Designing a minibinder against a bacterial short chain dehydrogenase

The target is a bacterial short chain dehydrogenase.

Target sequence: MELQGKTALVTGATAGIGRDIARTLAGAGARVVVTGRDPERGAETAAAIEAEGGTAGFVVADLGDLDSLRALADEVGEVDILVNNAGIFPFAPAIEQDVATYEQLFAVNVRAPFFLTAALVPKMAAKGEGVIVNVSSIAASIAVPDSSVYSATKVKL

Starting binder sequence: ESLRDRLLPPLLDVLNGDSDRRRKNKDDDDDDVVVVPYDDDVTIIVFRYREDDVIIIIIITIYSIR

Modelled complex:
Amino acid sequence: MELQGKTALVTGATAGIGRDIARTLAGAGARVVVTGRDPERGAETAAAIEAEGGTAGFVVADLGDLDSLRALADEVGEVDILVNNAGIFPFAPAIEQDVATYEQLFAVNVRAPFFLTAALVPKMAAKGEGVIVNVSSIAASIAVPDSSVYSATKVKL
Amino acid sequence: ESLRDRLLPPLLDVLNGDSDRRRKNKDDDDDDVVVVPYDDDVTIIVFRYREDDVIIIIIITIYSIR
């Protein structure tokens, strides 16, 4: 198997493309650590991977909380592959009305990938091998190229 | 073979596979997957598809650590 003997940490792995990535990496032989805020959905994802013959575990973490990110990095230990996929994307531009939503968006979409990478890369470098995978998405209306600032708010890193 | 090279086929399978997401977005001529070997340590995958009135672009950036 292409990834036999490798460990992958996947954020945002309980739904959507993150779940597809986690299942596919496990199917290729990786041990996959799924992380997220919801223990039930995390356990379901890990259980589904194991039912397919893969190896998976779940670690609860709040990517909007820096202490939780540090604890996650300490708990997962040796990681060969980090997949930064978790993100939140508000569809409406309500930034001025909802500062708390903006701060959470930044913490999850920008700060979390940065600090997870900073915590795990030294371990990868020490063993001479590792890969960081950053998943982002952009959504734009086809009929309305309204404004050039139209969207930084539609880019998910 | 590097870890990046072993990781690329599974990631492309996610983007190209038979997931319900792809079948919903018109399995036609307009869907593109582009792999950009930016340099020895960085590979970028760009996947573009249409869903209703929205173009969705997925960008996967793969960094090799040595």
């Amino acid at each position: 198997m292409e990834l036999q003997g490798k460990t992958a940490l996947v954020t945002g792995a309980t739904a959507g493309i993150g779940r597809d990535i986690a299942r596919t990496l496990a199917g290729a032989g990786a041990r996959v650590v799924v992380t997220g805020r919801d223990p039930e959905r995390g356990a379901e994802t890990a259980a589904a991977i194991e039912a397919e013959g893969g190896t998976a575990g779940f670690v609860v973490a709040d990517l909007g909380d820096l202490d939780s990110l540090r604890a996650l990095a300490d708990e997962v230990g040796e990681v060969d592959i980090l997949v930064n996929n978790a993100g939140i994307f508000p569809f409406a531009p309500a930034i001025e009305q909802d500062v708390a939503t903006y701060e959470q968006l930044f913490a999850v979409n920008v700060r979390a990938p940065f600090f997870l990478t900073a915590a795990l890369v030294p371990k990868m470098a020490a063993k001479g091998e590792g890969v960081i995978v950053n998943v982002s998405s952009i959504a734009a209306s086809i009929a309305v190229p309204d404004s050039s600032v139209y969207s930084a708010t539609k880019v998910k890193l | 073979e590097s870890l990046r090279d072993r990781l690329l086929p599974p990631l492309l399978d996610v983007l190209n596979g038979d997931s319900d997401r792809r079948r919903k977005n018109k399995d036609d001529d307009d869907d593109d997957v582009v792999v950009v070997p930016y340099d020895d340590d960085v590979t970028i995958i760009v996947f573009r598809y249409r869903e209703d009135d929205v173009i969705i672009i997925i960008i996967i950036t793969i960094y090799s650590i040595r």

All structures and binding effects described here are computed predictions, and none has been measured.

1. Arg21Met and Ile65Leu together weaken predicted binding relative to the starting design, which remains the running best. In the binder's first helix, Met21 reaches target Ile17, where arginine had no lasting contact. At the end of the binder's third strand, Leu65 keeps the backbone hydrogen bond to target Gly130 and the packing against Val121 and Met124, but gives up Ala125 and Ile132. Leucine may fit this hydrophobic patch less well, although either mutation could be responsible.

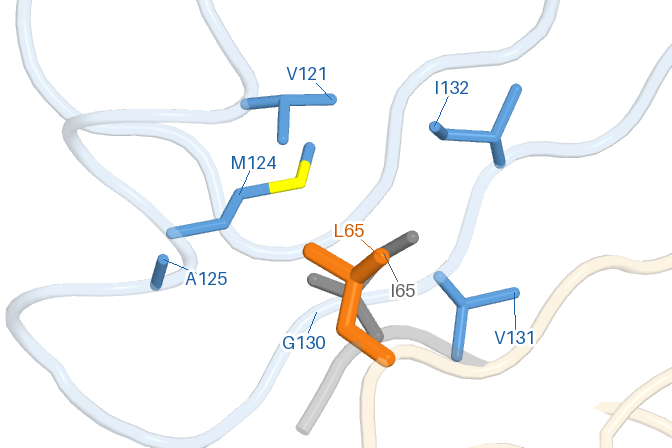
Ile65Leu near target Val121, Met124, Ala125, Gly130 and Ile132, with the old side chain gray, the new one orange and target residues blue. These views use one predicted model apiece and draw its polar contacts as dashes; the text goes by what most predictions agree on, which may be fewer bonds.

2. With Ser19Arg and Ile55Val, predicted binding is about the same, and neither is kept. Binder Ser19, in the first helix, only grazes target Asp20, and arginine finds no regular partner, while binder Asp18 now lies near the like charge of Asp20. In the third strand, the smaller Val55 preserves both the backbone hydrogen bond to target Ala140 and the packing against Ile142.

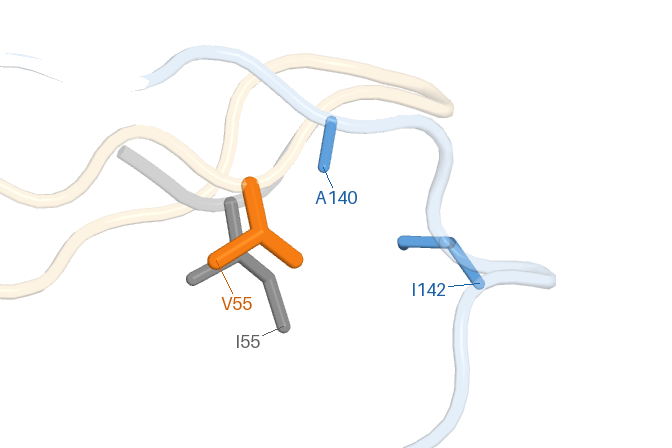
Ile55Val beside target Ala140 and Ile142.

3. Arg6Ile leaves predicted binding essentially unchanged and is set aside. The arginine, early in the binder's first helix, forms a salt bridge with target Glu129 and rests against Glu2, but also sits near the positive Lys6. Isoleucine removes attraction and repulsion alike and packs against target Glu2 and Leu3, so the gains and losses may cancel.

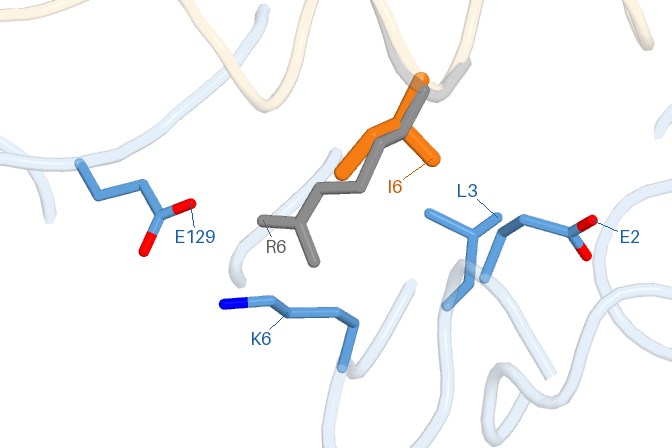
Arg6Ile among target Glu2, Leu3, Lys6 and Glu129.

4. Asp18Met strengthens predicted binding, and this variant becomes the running best. The aspartate, in the binder's first helix, has no consistent contact with the target, whereas methionine packs against target Ile17. A flexible, nonpolar side chain plausibly helps by covering this hydrophobic helix residue, and removing a negative charge from the neighborhood of target Asp20 may also contribute.

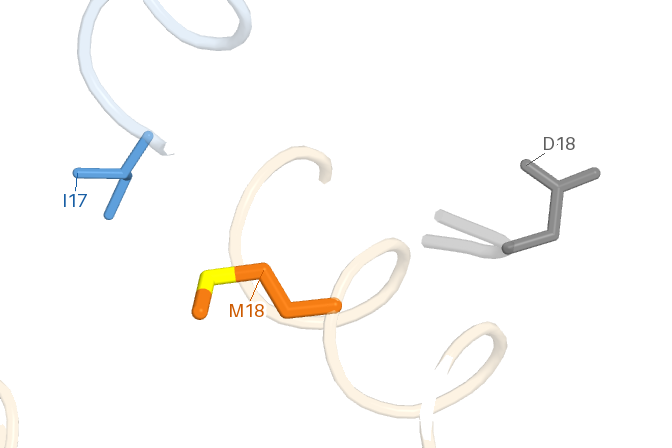
Asp18Met beside target Ile17, with the old binder laid onto the new pose.

5. Predicted binding is weaker with Val46Trp and Thr61Tyr, so both are dropped. Binder position 46, in the second strand, makes no sustained target contact as either residue. Position 61, in the third strand, retains its backbone hydrogen bond to target Asn134. The contacts do not explain the loss, though the sheet might have difficulty accommodating the added aromatic bulk.

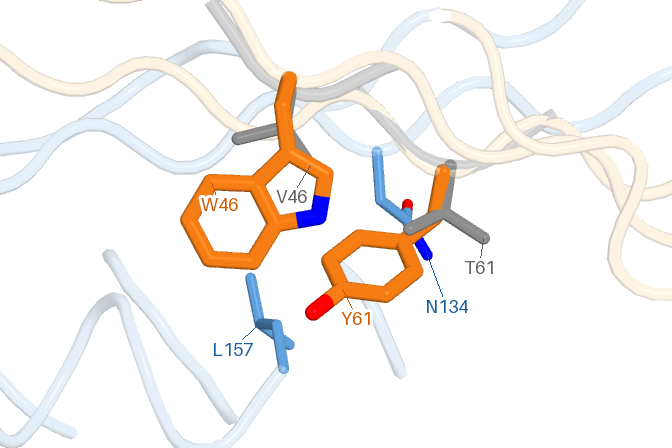
Thr61Tyr and Val46Trp, shown with target Asn134 and Leu157.

6. Val54Glu makes no appreciable difference to predicted binding, and the running best stands. At the start of the binder's third strand, valine packs against target Ala139, while the longer glutamate lies against Ser141 instead. Binder Glu1 also ceases to sit near the like charge of target Glu2. Tolerance of a charged side chain suggests that position 54 is not tightly buried.

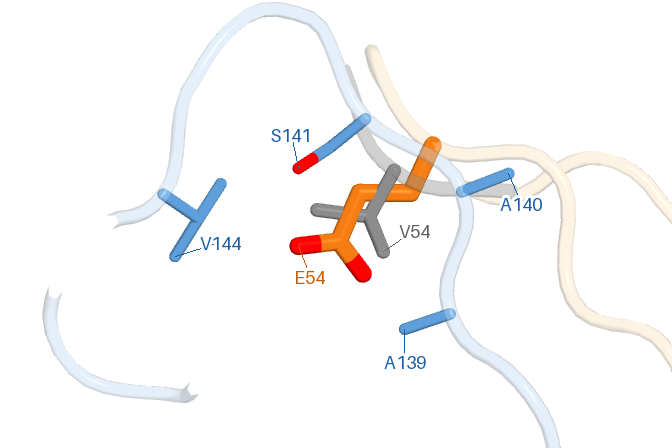
Val54Glu near target Ala139, Ala140, Ser141 and Val144.

7. The pair Val14Ile and Val54Tyr gives similar predicted binding and is not retained. In the binder's first helix, Ile14 still meets target Asp20, Ile21 and Thr24 but no longer Ile17, and in the strand Tyr54 exchanges Ala139 for Ser141. Binder Leu11 also loses target Val133, Met18 loses Ile17, and Arg21 loses a salt bridge with Asp20. The contacts do not show why these losses cost so little, and they caution against attributing the benefit of Met18 to its packing alone.

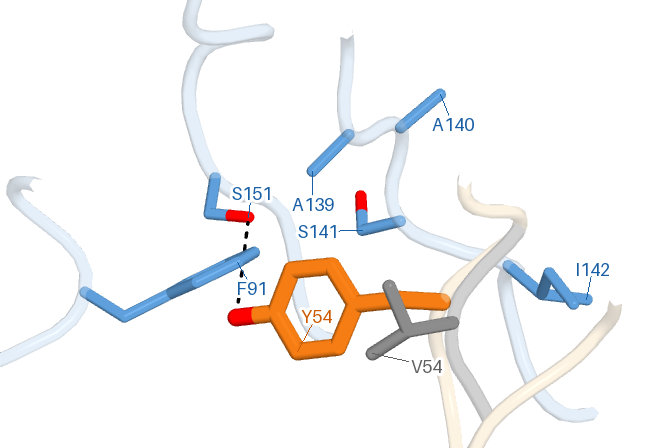
Val54Tyr with target Phe91, Ala139, Ser141 and Ile142.

8. Asp53Asn with Val54Leu holds predicted binding about level, and neither is carried forward. In the loop before the binder's third strand, Asn53 keeps the backbone hydrogen bond to target Ile142 but loses the aspartate's contact with Ala143. Leu54 shifts from target Ala139 to Ser141. The negative charge at position 53 appears dispensable, as befits a residue that bonds through its main chain.

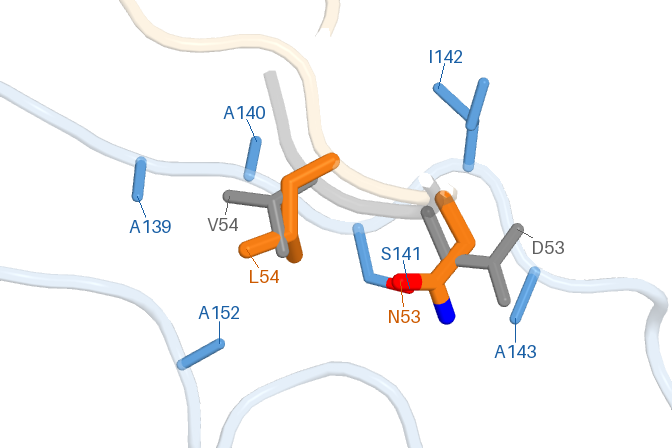
Asp53Asn and Val54Leu alongside target Ala139, Ser141, Ile142 and Ala143.

9. Arg4Phe has little effect on predicted binding and is not adopted. This position in the binder's first helix only brushes target Val131, whether it carries arginine or phenylalanine. An aromatic ring could pair well with valine, but here it seems too peripheral to bury much surface.

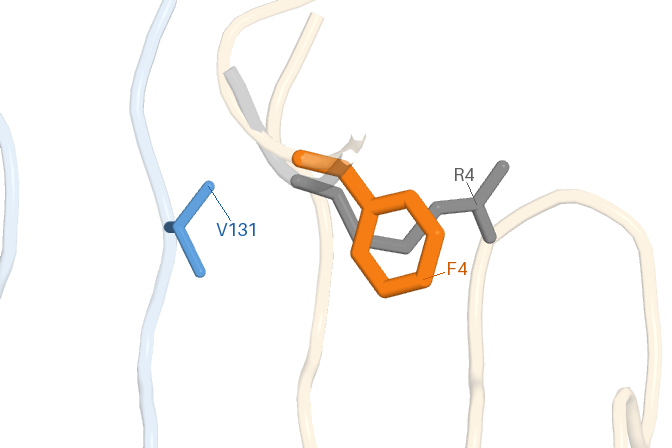
Arg4Phe near target Val131.

10. Combining Ser19Arg with Ile57Thr yields much the same predicted binding, so the running best is unchanged. Neither serine nor arginine at binder helix position 19 engages the target consistently. In the third strand, Thr57 maintains the backbone hydrogen bond to target Ile138. Threonine, like isoleucine, branches at the beta carbon and favors an extended backbone, which may be what this position needs.

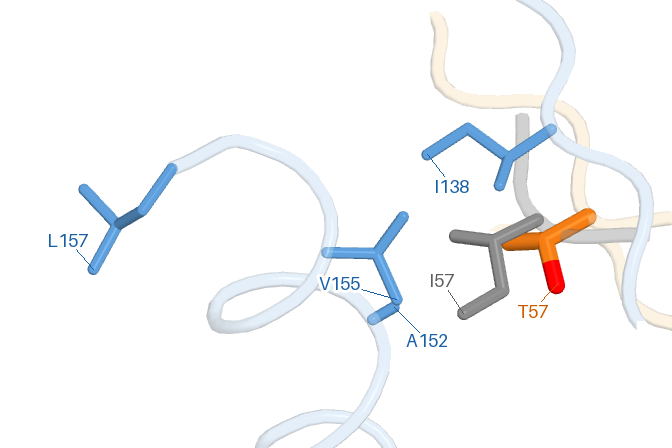
Ile57Thr with target Ile138, Ala152, Val155 and Leu157.

11. Leu15Lys and Val54Ile lead to weaker predicted binding and are discarded. In the binder's first helix, Leu15 lightly touches target Ile17, and lysine does not keep that contact. In the strand, Ile54 packs against target Val144 in place of Ala139. Binder Leu11 also loses target Ile21, Arg50 loses Ile142, and Arg6 loses a hydrogen bond to the Glu2 backbone. Since position 54 has accepted varied replacements, a charge beside the hydrophobic helix contact is the likelier cause, but it is not tested alone.

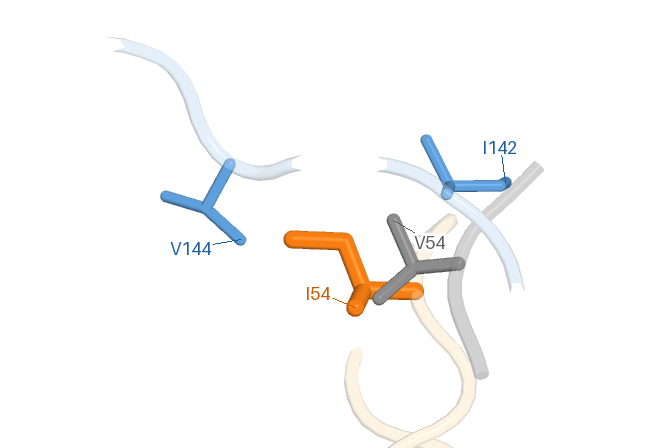
Val54Ile near target Ile142 and Val144, with the old binder laid onto the new pose.

12. For Val54Phe and Ile56Phe, predicted binding is comparable to that of the running best, which stays in place. In the binder's third strand, Phe54 moves from target Ala139 to Ala140. Phe56 packs against Ala139, where isoleucine only skims Ile138 and Ala139. There seems to be room for both rings, but redistributing contact among small alanines apparently adds little.

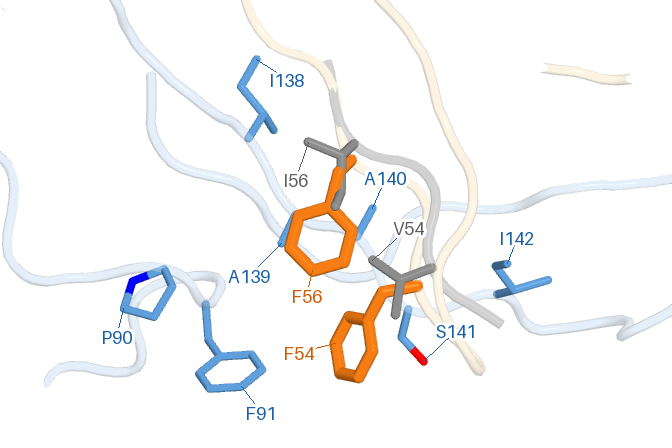
Val54Phe and Ile56Phe near target Pro90, Phe91, Ile138, Ala139 and Ala140.

13. Ile57Thr on its own leaves predicted binding about where it was and is not kept. The backbone hydrogen bond between the binder's third strand and target Ile138 persists. With no accompanying mutation to mask an effect, this variant indicates that position 57 does not require a large hydrophobic side chain.

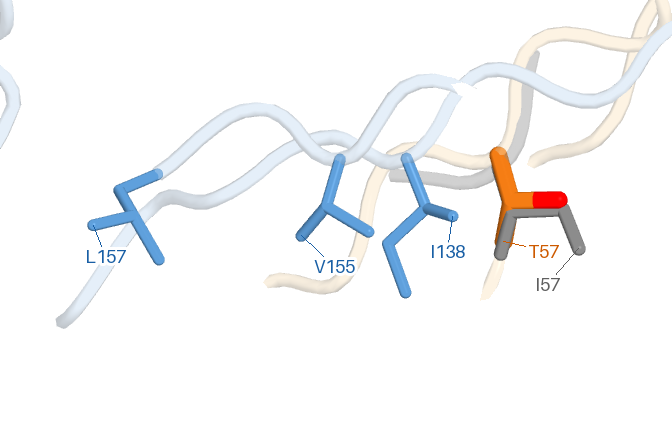
Ile57Thr with target Ile138, Val155 and Leu157.

14. Pro10Lys and Pro37Ile make predicted binding stronger, and both join Met18 in the new running best. In the binder's first helix, Pro10 packs against target Leu25. Lysine instead lies against Glu2, Thr24 and Ala28 and forms a salt bridge with Glu2, so both its hydrocarbon stem and its charged tip find partners. Position 37, in the first strand, has no stable target contact before or after. The lysine offers the more direct explanation, but replacing either proline could also steady the fold, and the two effects are not separated.

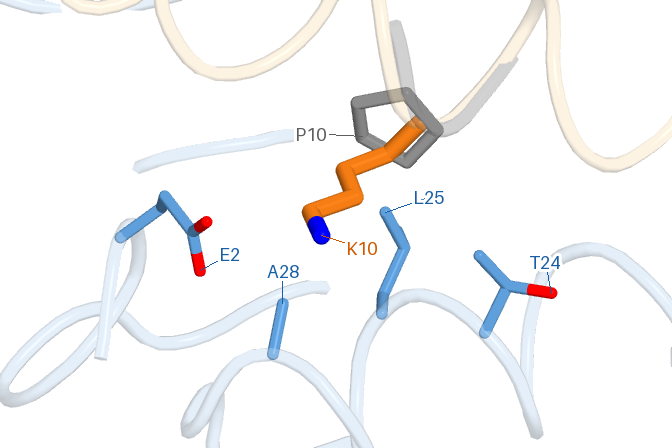
Pro10Lys among target Glu2, Thr24, Leu25 and Ala28.

15. Ile65Val barely alters predicted binding, and isoleucine is retained. At the end of the binder's third strand, valine keeps the hydrogen bond to the target Gly130 backbone and the packing against Val121, Met124 and Ala125, losing only Ile132. That contact therefore seems expendable. If leucine was the liability in variant 1, its different branching or its loss of Ala125 is a more plausible reason.

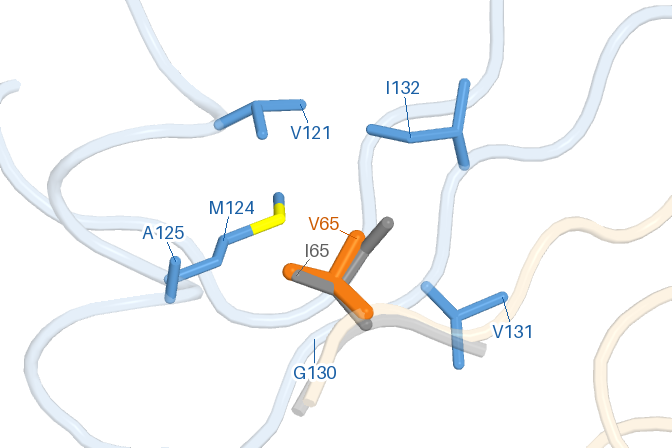
Ile65Val against target Val121, Met124, Ala125, Gly130 and Ile132.

16. With Leu3Tyr and Asp53Gly, predicted binding is much weaker, and the variant is rejected. Binder Leu3, near the start of the first helix, nestles among target Lys6, Asp80, Ile81, Glu129, Gly130 and Val131. Tyrosine adds a hydrogen bond to Lys6 but loses Ile81, and binder Arg6 loses its salt bridge with Glu129. In the binder's loop, Gly53 scarcely reaches target Ile142, and the backbone hydrogen bond is gone. A ring ill suited to the pocket, a loop loosened by glycine, or both could account for the large drop.

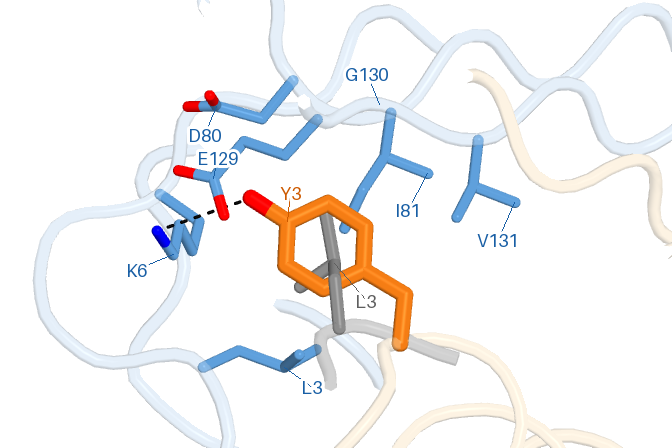
Leu3Tyr among target Lys6, Asp80, Ile81, Glu129, Gly130 and Val131.

17. Leu8Val and Ile59Thr produce no clear change in predicted binding, and neither is taken up. Binder helix position 8 has no persistent target contact in either form. In the third strand, Thr59 preserves the backbone hydrogen bond to target Ser136, although neighboring binder Ile60 loses its packing against Val135. Threonine again appears sufficient to sustain the strand pairing.

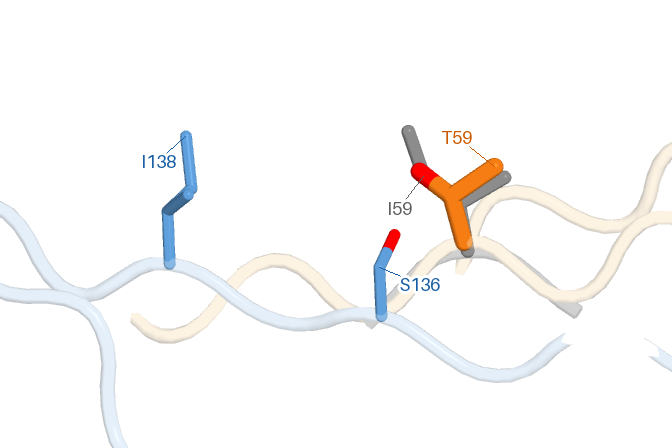
Ile59Thr beside target Ser136 and Ile138.

18. Predicted binding stays roughly the same with Ile55Leu and Ile57Thr, leaving the running best intact. Both third-strand positions of the binder keep their backbone hydrogen bonds, to target Ala140 and Ile138 respectively. Leu55 also packs against Ile142, which isoleucine does not do in the running best, but this added hydrophobic contact brings no evident advantage.

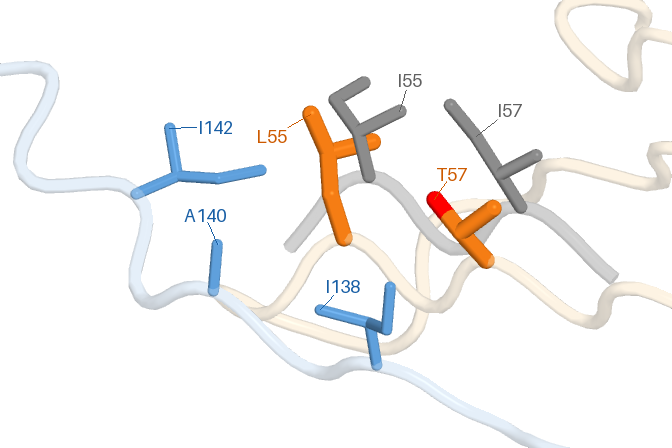
Ile55Leu and Ile57Thr with target Ile138, Ala140 and Ile142.

19. Ile57Thr together with Ile59Thr is about neutral for predicted binding and is not carried forward. The binder's third strand remains hydrogen bonded to the backbones of target Ile138 and Ser136. Its tolerance of adjacent polar side chains on one face suggests that recognition here rests mainly on the main chain.

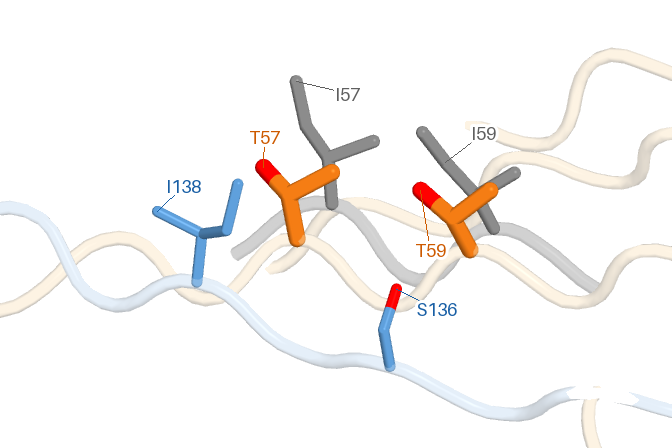
Ile57Thr and Ile59Thr beside target Ser136 and Ile138.

The best design overall is variant 14, which carries Pro10Lys, Asp18Met and Pro37Ile. Its predicted binding is stronger than that of the starting design, and its interface is modelled with confidence.

Final binder sequence: ESLRDRLLPKLLDVLNGMSDRRRKNKDDDDDDVVVVIYDDDVTIIVFRYREDDVIIIIIITIYSIR

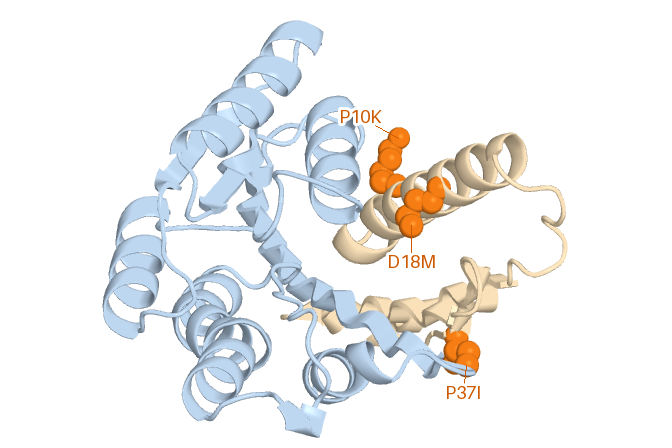
The final complex, with the target pale blue, the binder pale orange and the side chains changed by Pro10Lys, Asp18Met and Pro37Ile as orange spheres.

The predictions favor a binder that pairs a strand with the target's Gly130 to Ile142 segment and lays a helix alongside it. Binder positions 53, 55, 57, 59, 61, 63 and 65 supply the backbone hydrogen bonds. Side chains here have some latitude: asparagine serves at 53, valine or leucine at 55, and threonine at 57 and 59, while 54 accepts charged, aliphatic and aromatic residues. Position 65 suits isoleucine or valine against target Val121, Met124 and Ala125.

Both improvements include a mutation in the helix. Its favored face presents aliphatic side chains, with binder Leu3 and Leu7 against target Ile81 and Val131, Leu11 against Ile21 and Val133, and Val14 and Met18 against Ile17. Methionine in place of aspartate at 18 is the only gain traced to a single mutation. At the margins, the best design pairs binder Lys10 with target Glu2 and Arg21 with Asp20, while Arg6 is replaceable. Lys10 is supported only in combination with Ile37.

The predictions argue most strongly against tyrosine at binder position 3 with glycine at 53. They also disfavor lysine at 15 with isoleucine at 54, tryptophan at 46 with tyrosine at 61, and methionine at 21 with leucine at 65. Each warning applies to the pair, since none of these mutations is tested alone.